# Side-chain substitutions in a minibinder against a PilZ domain-containing protein

A tryptophan on a β-strand is the most distinctive residue of this site on a PilZ domain-containing protein from Sphingomonadales. The binder is an 85-residue minibinder that meets it with two helices. All structures and binding effects described here are computed, and none comes from experiment.

Target sequence: MPNSVFANLDHVMRSRDPSVEQRRAKRHLVDLVSHVTARGQTHGVRVINISALGLMCRSDESLLTGERITIWLPVVKDYAAEIRWAENGRVGMEFLTPVSPRLYDAMMALIPPRQTAW

Starting binder sequence: EKEEDKEELRKQLQYIAKFLKNILKESKKLSLEELKELYEILKDNVKSFKKFLKKFFGDPSEFDEDFKEINKLLKEMKKKIKKRQ

Computed backbone of the complex, before any changes:
């Protein structure tokens, strides 16, 4: 099987052997400016953390629990998600399809890491 | 929209440029197939990012220098691919 080029770069920079399940559940702190399209309207959001299964963002616009939306993400582009909760300007969403390990590695390689806990 | 968003978006573009510089520096450690795949992913992502900025601001010209740097690095990467073919 061909290996992902992004997995090779990760190996060169940092050698790790975590389980696939733990990597999928692991959340990474980010500060990614993006946009959500909901009900035909697009507005800016700030992604605060992300995993292969979903993300949390800040949004000034109301998003409805259960609503299906798309969010722009590096590599995977306009990605489908469902709103799981919205409270105090923060929104949690779950991807309709988990991001594959290969694509998640590629996506994370292009997102600046957050240096401190936020 | 806000200046804070613009500052962060500039950092995102600069990070892509940094990633490209690292690829060019370490290109000999990558196979030709890996380099080609990475080039296509990066090219598509940069195009997608520019479309996002046009949607977000209407006129993304404030980021022209950032895209100029990225496009220069992409051209350099394409040249390395052509030389190895």
């Amino acid at each position: 099987m061909p290996n992902s080029v992004f997995a090779n770069l990760d190996h060169v920079m940092r050698s790790r052997d975590p389980s696939v399940e733990q990597r999928r559940a692991k959340r990474h702190l980010v500060d990614l400016v993006s946009h959500v399209t909901a009900r035909g309207q697009t507005h800016g959001v700030r992604v605060i953390n992300i995993s292969a299964l979903g993300l949390m963002c800040r949004s000034d616009e109301s998003l409805l629990t259960g609503e299906r939306i798309t969010i722009w993400l590096p590599v995977v582009k306009d990605y489908a998600a469902e709103i799981r909760w919205a409270e105090n300007g923060r929104v949690g969403m779950e991807f309709l399809t988990p991001v594959s390990p290969r694509l998640y590695d590629a996506m994370m390689a292009l997102i600046p890491p957050r240096q401190t806990a936020w | 929209e806000k200046e804070e968003d613009k500052e962060e978006l500039r950092k995102q573009l600069q990070y892509i440029a940094k990633f490209l510089k690292n690829i060019l520096k370490e290109s000999k450690k990558l196979s030709l197939e890996e380099l080609k795949e990475l080039y296509e992913i990066l090219k598509d992502n940069v195009k997608s990012f520019k479309k996002f900025l046009k949607k977000f601001f209407g006129d993304p010209s404030e980021f022209d220098e950032d895209f100029k740097e990225i496009n220069k690095l992409l051209k350099e990467m394409k040249k390395k691919i052509k030389k190895r073919q």

On binder helix 2, S48 hydrogen-bonds to the tryptophan, target W72, while F49 and F52 pack against it. Binder helix 1 runs from target D31, V33 and R46 to a largely nonpolar stretch, target A109 to P113. Every substitution is in the binder, and each candidate is built on the running best and compared with it.

## 1. Positions 19 and 48

F to R at position 19 with S to V at position 48 comes out far behind in the prediction. Binder F19 had covered target F6, L9, A109 and L110, and binder S48 had bonded to target W72. The candidate cannot be placed reliably. A charge on a nonpolar patch and the loss of a hydroxyl are both plausible causes.

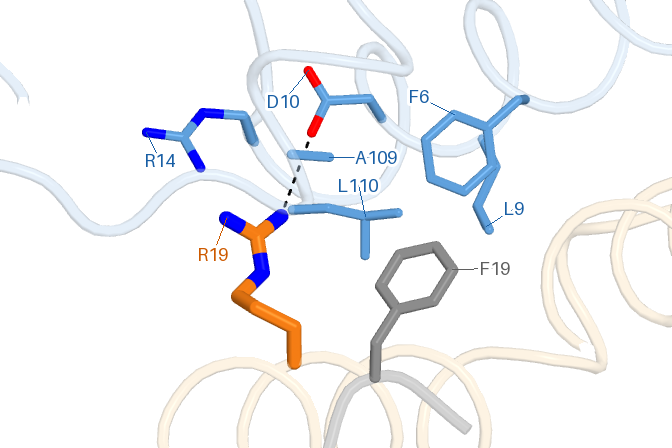
F (gray) to R (orange) at position 19, with target residues including F6, L9, A109 and L110 in blue. Only one of the repeated predictions is pictured each time, with dashes for its possible hydrogen bonds; a bond that most other predictions lack is treated as absent in the text.

## 2. Positions 8 and 52

E to D at position 8 with F to Y at position 52 is predicted to be strongly deleterious. Binder D8 forms a salt bridge with target R46 but keeps a negative charge near target D31. Binder Y52 retains target S34 and H35 and loses V33 and W72, suggesting that the added hydroxyl displaces the ring.

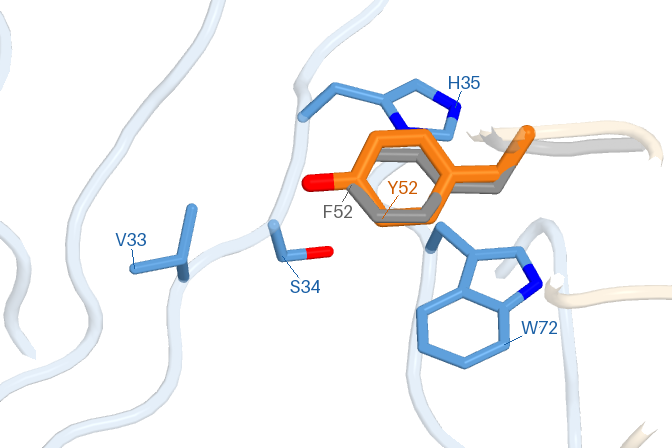
F to Y at position 52, with target V33, S34, H35 and W72.

## 3. Positions 8 and 15

With E to Q at position 8 and Y to Q at position 15, the candidate comes out ahead in the prediction and becomes the running best. Binder Q8 removes the like charge beside target D31 and hydrogen-bonds to that residue's backbone. Binder Q15 gives up target P113, keeps L110, I111 and P112, and bonds to the backbone of A109. Neutral amides appear to suit these backbone groups, although the gain cannot be assigned to either alone.

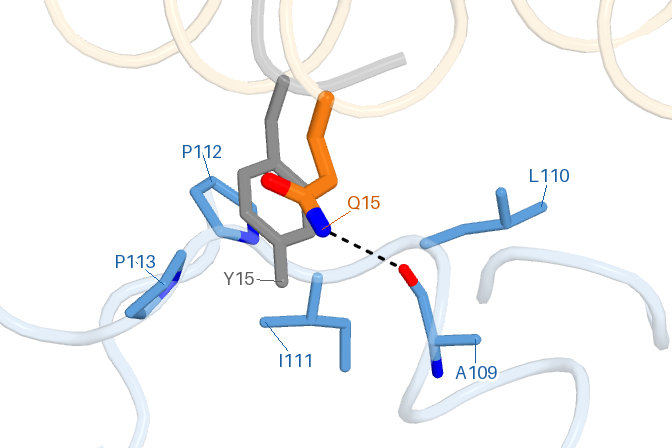
Y to Q at position 15, beside target A109 to P113.

## 4. Positions 12 and 49

Combining Q to L at position 12 with F to Y at position 49 is predicted to be very harmful. Leucine cannot make binder Q12's hydrogen bond to the backbone of target V33, and it also loses target L32. Binder Y49 now bonds to the same residue's backbone, apparently without making up the loss.

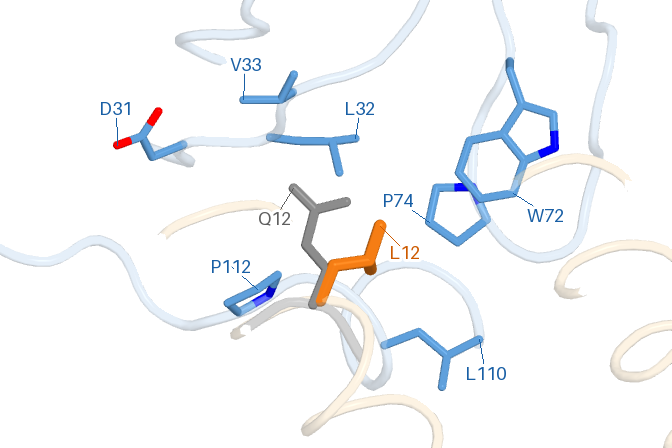
Q to L at position 12, with target residues including L32, V33 and P112.

## 5. Positions 4 and 12

E to A at position 4 and Q to N at position 12 leave the candidate far behind in the prediction. No dependable pose emerges. Binder E4 only grazed target R46, so suspicion falls on position 12, where the shorter amide may not reach the backbone of target V33.

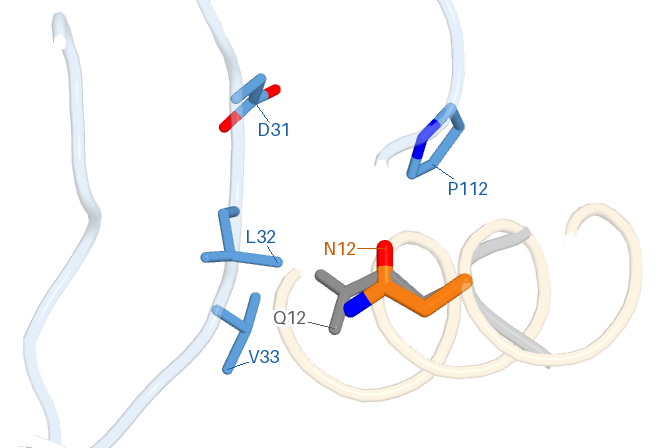
Q to N at position 12, laid onto the earlier pose, with target D31, L32, V33 and P112.

## 6. Positions 4 and 42

The pairing of E to Q at position 4 and L to Q at position 42 is predicted to be strongly deleterious. Both keep their neighbours, but the binder shifts, separating its Q8 from target R46 and its K11 from target P112. A polar amide at position 42 may be a poor partner for target L110.

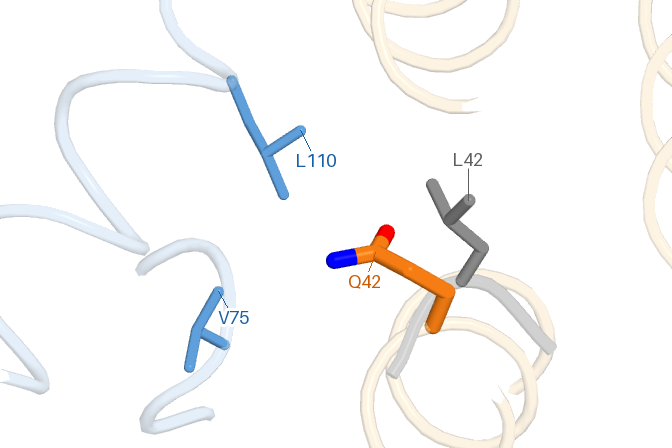
L to Q at position 42, with target V75 and L110.

## 7. Positions 37 and 52

E to K at position 37 with F to Y at position 52 comes out behind in the prediction. The charge reversal removes a salt bridge to target R102. Of the phenylalanine's partners, binder Y52 keeps only target H35. Either loss could account for the result.

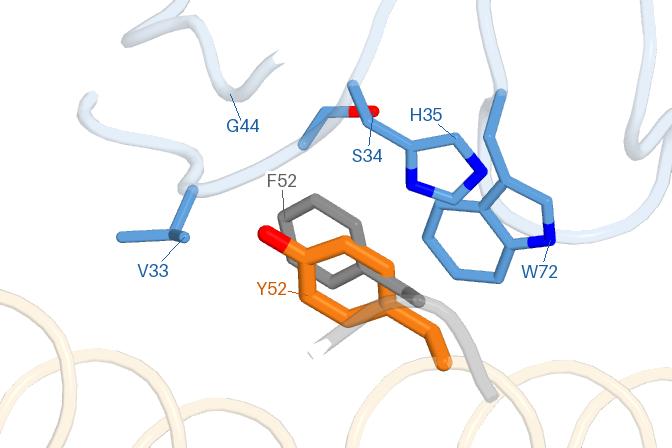
F to Y at position 52, with target V33, S34, H35, G44 and W72.

## 8. Positions 5 and 49

D to A at position 5 with F to S at position 49 is predicted to be neutral, and the running best stands. Binder A5 still meets target V33 but loses the salt bridge to target R46, while binder S49 hardly reaches target W72. Neither original interaction seems essential.

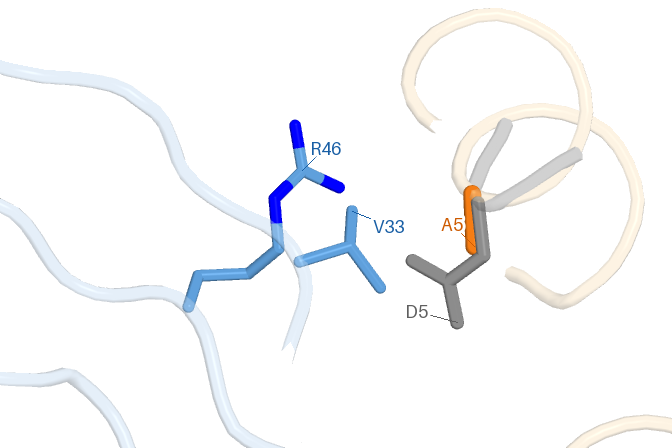
D to A at position 5, with the old binder laid onto the new pose beside target V33 and R46.

## 9. Positions 8 and 52

A candidate carrying Q to H at position 8 and F to L at position 52 falls far behind in the prediction. Its placement is too uncertain to assign contacts. Histidine may miss glutamine's bond to the backbone of target D31, and leucine may not span target V33 to H35 and W72 as phenylalanine does.

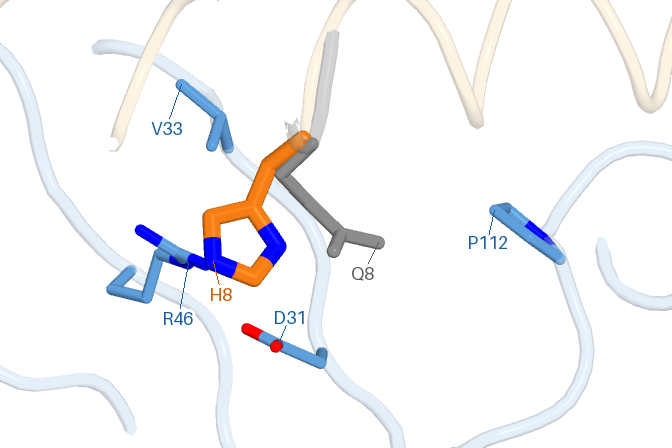
Q to H at position 8, laid onto the earlier pose, with target D31, V33, R46 and P112.

## 10. Positions 5 and 52

Together, D to Q at position 5 and F to I at position 52 are predicted to be harmful. Binder Q5 loses the salt bridge to target R46, and binder I52 holds target H35 and W72 but not V33 or S34. Since candidate 8 tolerates losing that bridge, replacing the flat ring is the likelier cause.

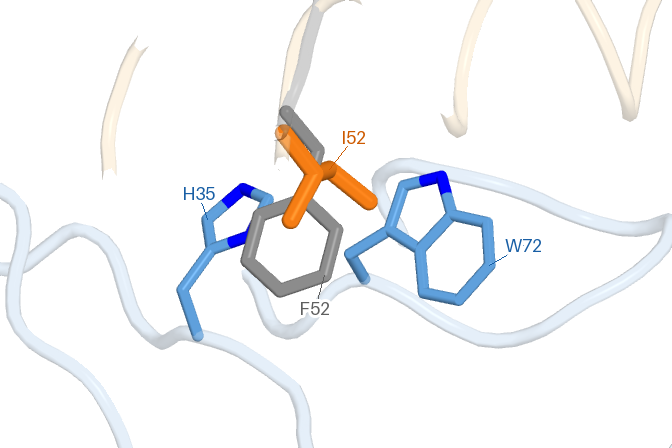
F to I at position 52, with the old binder laid onto the new pose beside target H35 and W72.

## 11. Positions 5 and 45

D to Y at position 5 with N to D at position 45 comes out about level in the prediction and is not kept. Binder Y5 trades the salt bridge for contact with target G44 and stays against V33. Binder D45 hydrogen-bonds to the backbone of target V75, as asparagine does, which may explain the tolerance.

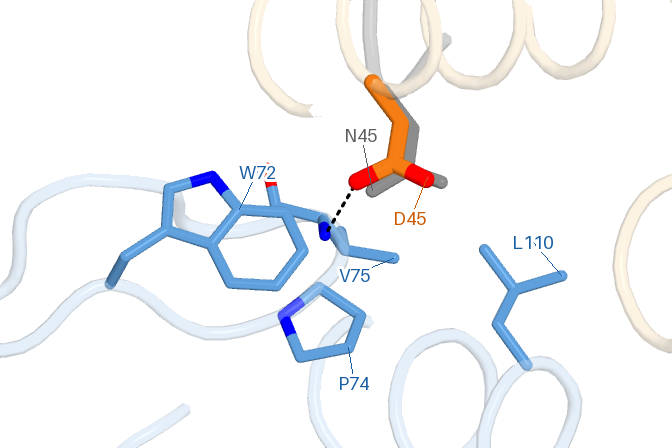
N to D at position 45, with target W72, P74, V75 and L110.

## 12. Positions 1 and 9

E to I at position 1 and L to I at position 9 are predicted to be harmless, though neither is carried forward. The first removes a like charge near target D60 from the binder's terminal loop and adds no lasting contact. The second preserves nonpolar packing against target V33.

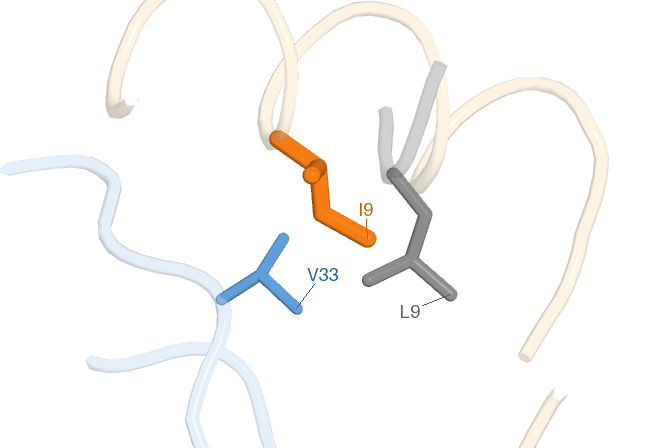
L to I at position 9, beside target V33.

## 13. Positions 40 and 49

For E to N at position 40 with F to M at position 49, the predicted effect is neutral, leaving the running best unchanged. Position 40 has no consistent target partner in either form. Binder M49 lies against target W72 in place of the ring, again suggesting that aromaticity is optional here.

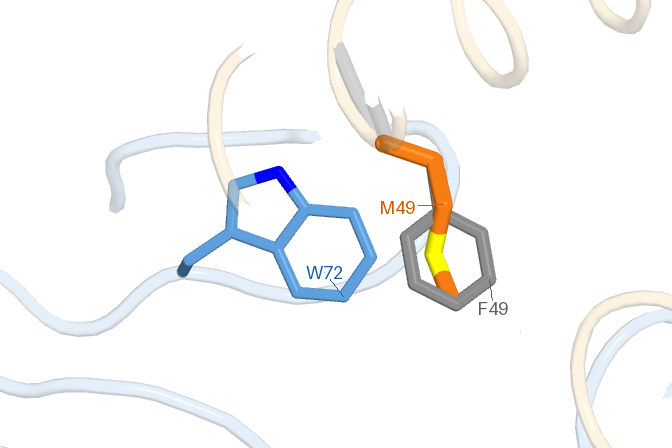
F to M at position 49, with the old binder laid onto the new pose beside target W72.

## 14. Positions 37 and 52

E to K at position 37 with F to I at position 52 is predicted to be very harmful. The salt bridge to target R102 disappears, as does position 52's packing against target V33 and S34. Candidate 10 shares the isoleucine and suffers less, hinting that lysine near the target arginine carries its own cost.

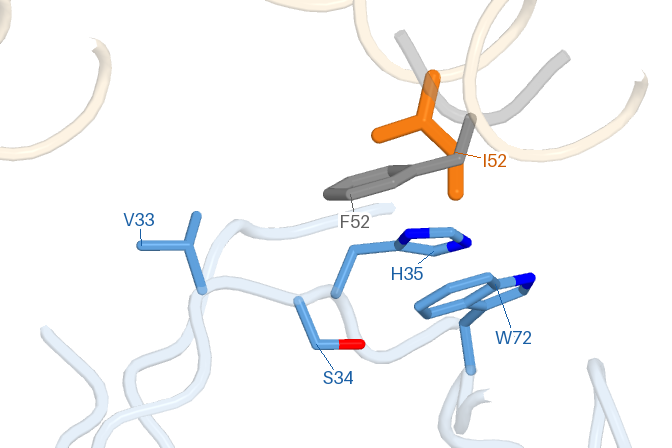
F to I at position 52, with target V33, S34, H35 and W72.

## 15. Positions 15 and 45

Q to Y at position 15 and N to I at position 45 put the candidate far behind in the prediction. Binder Y15 regains target P113 and binder I45 rests against target V75, but the hydrogen bonds to the backbones of target A109 and V75 are gone. Added packing seems a poor exchange for them.

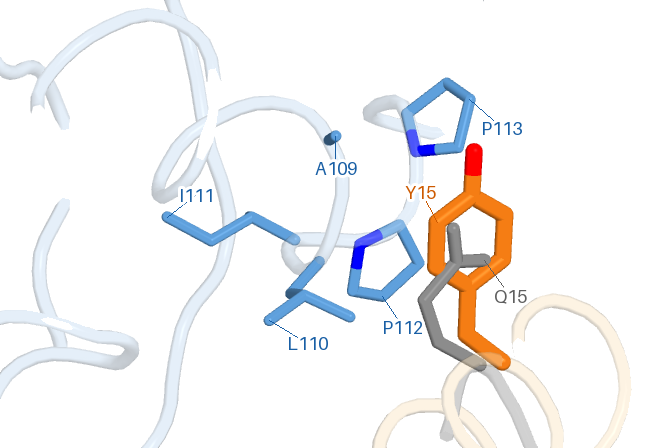
Q to Y at position 15, with the old binder laid onto the new pose beside target A109 to P113.

## 16. Positions 19 and 34

F to V at position 19 with E to Q at position 34 is predicted to be beneficial, and both pass into the running best. The smaller binder V19 keeps target L110 and releases A109. Position 34 makes no persistent contact before or after. The contacts do not explain the gain, and neither substitution is tested alone.

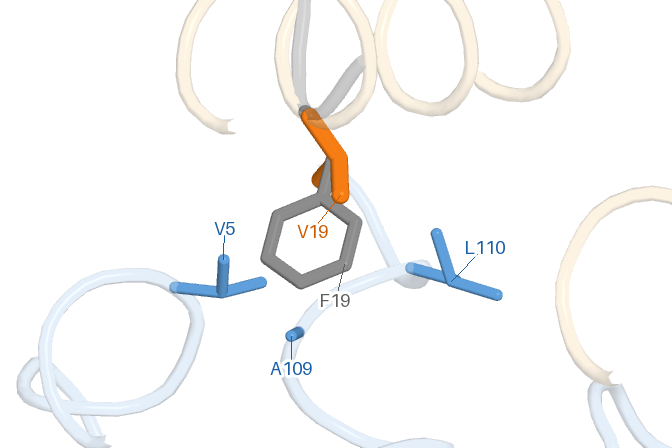
F to V at position 19, with target V5, A109 and L110.

## 17. Positions 12 and 48

With Q to W at position 12 and S to V at position 48, the candidate comes out far behind in the prediction. It has no reliable pose. The bulky indole may not fit where glutamine bonds to the backbone of target V33, and valine cannot reproduce serine's hydrogen bond to target W72.

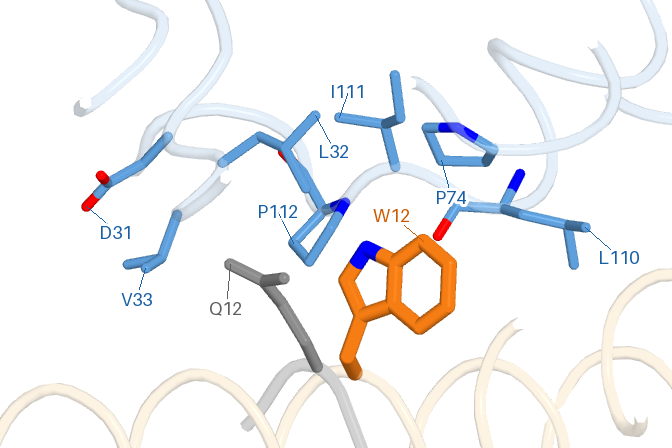
Q to W at position 12, with target residues including L32, V33 and P112.

## 18. Positions 48 and 56

S to M at position 48 with F to Y at position 56 is predicted to be deleterious. Binder M48 touches target W72 without the hydrogen bond and loses K77. Binder Y56 leaves target V33 and only brushes G44. The pose moves and binder F52 parts from target W72, so the cost may extend beyond the substituted positions.

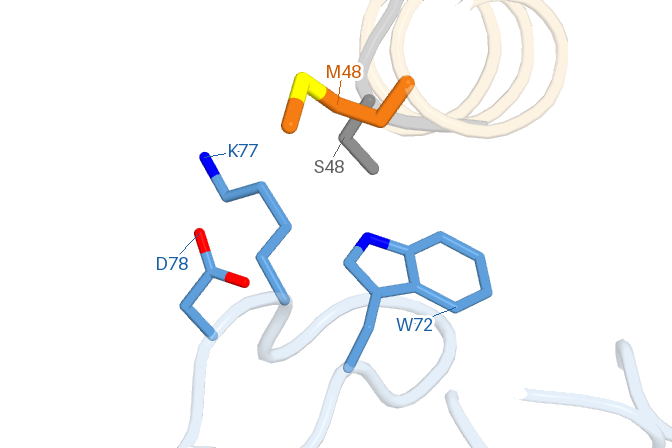
S to M at position 48, with target W72, K77 and D78.

## The final design

Candidate 16 is the overall best. It comes out far ahead of the start in the prediction, with a confidently modelled interface. It carries E to Q at position 8, Y to Q at position 15, F to V at position 19 and E to Q at position 34.

Final binder sequence: EKEEDKEQLRKQLQQIAKVLKNILKESKKLSLEQLKELYEILKDNVKSFKKFLKKFFGDPSEFDEDFKEINKLLKEMKKKIKKRQ

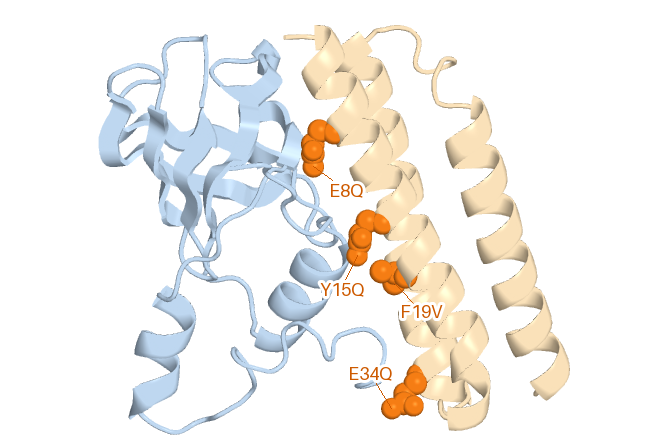
The final complex, with the target pale blue, the binder pale orange and side chains that differ from the start as orange spheres.

## What this target wants from a binder

Because substitutions come in pairs, preferences at single positions are inferences. The predictions favor polar side chains that hydrogen-bond to the target's backbone: glutamines at binder positions 8, 12 and 15 for target D31, V33 and A109, and asparagine or aspartate at position 45 for target V75. Around target W72, they favor serine at position 48 and phenylalanine at position 52. They also favor nonpolar residues at positions 19 and 42 against target L110, with valine sufficient at 19, and glutamate at position 37 opposite target R102. Positions 5 and 49 appear permissive despite their contacts.

The predictions argue against an acid beside target D31, a positive charge facing target R102, and charged or polar groups at positions 19 and 42. They also disfavor every replacement tried for binder Q12, S48 and F52, including changes as modest as a shorter amide or an added hydroxyl.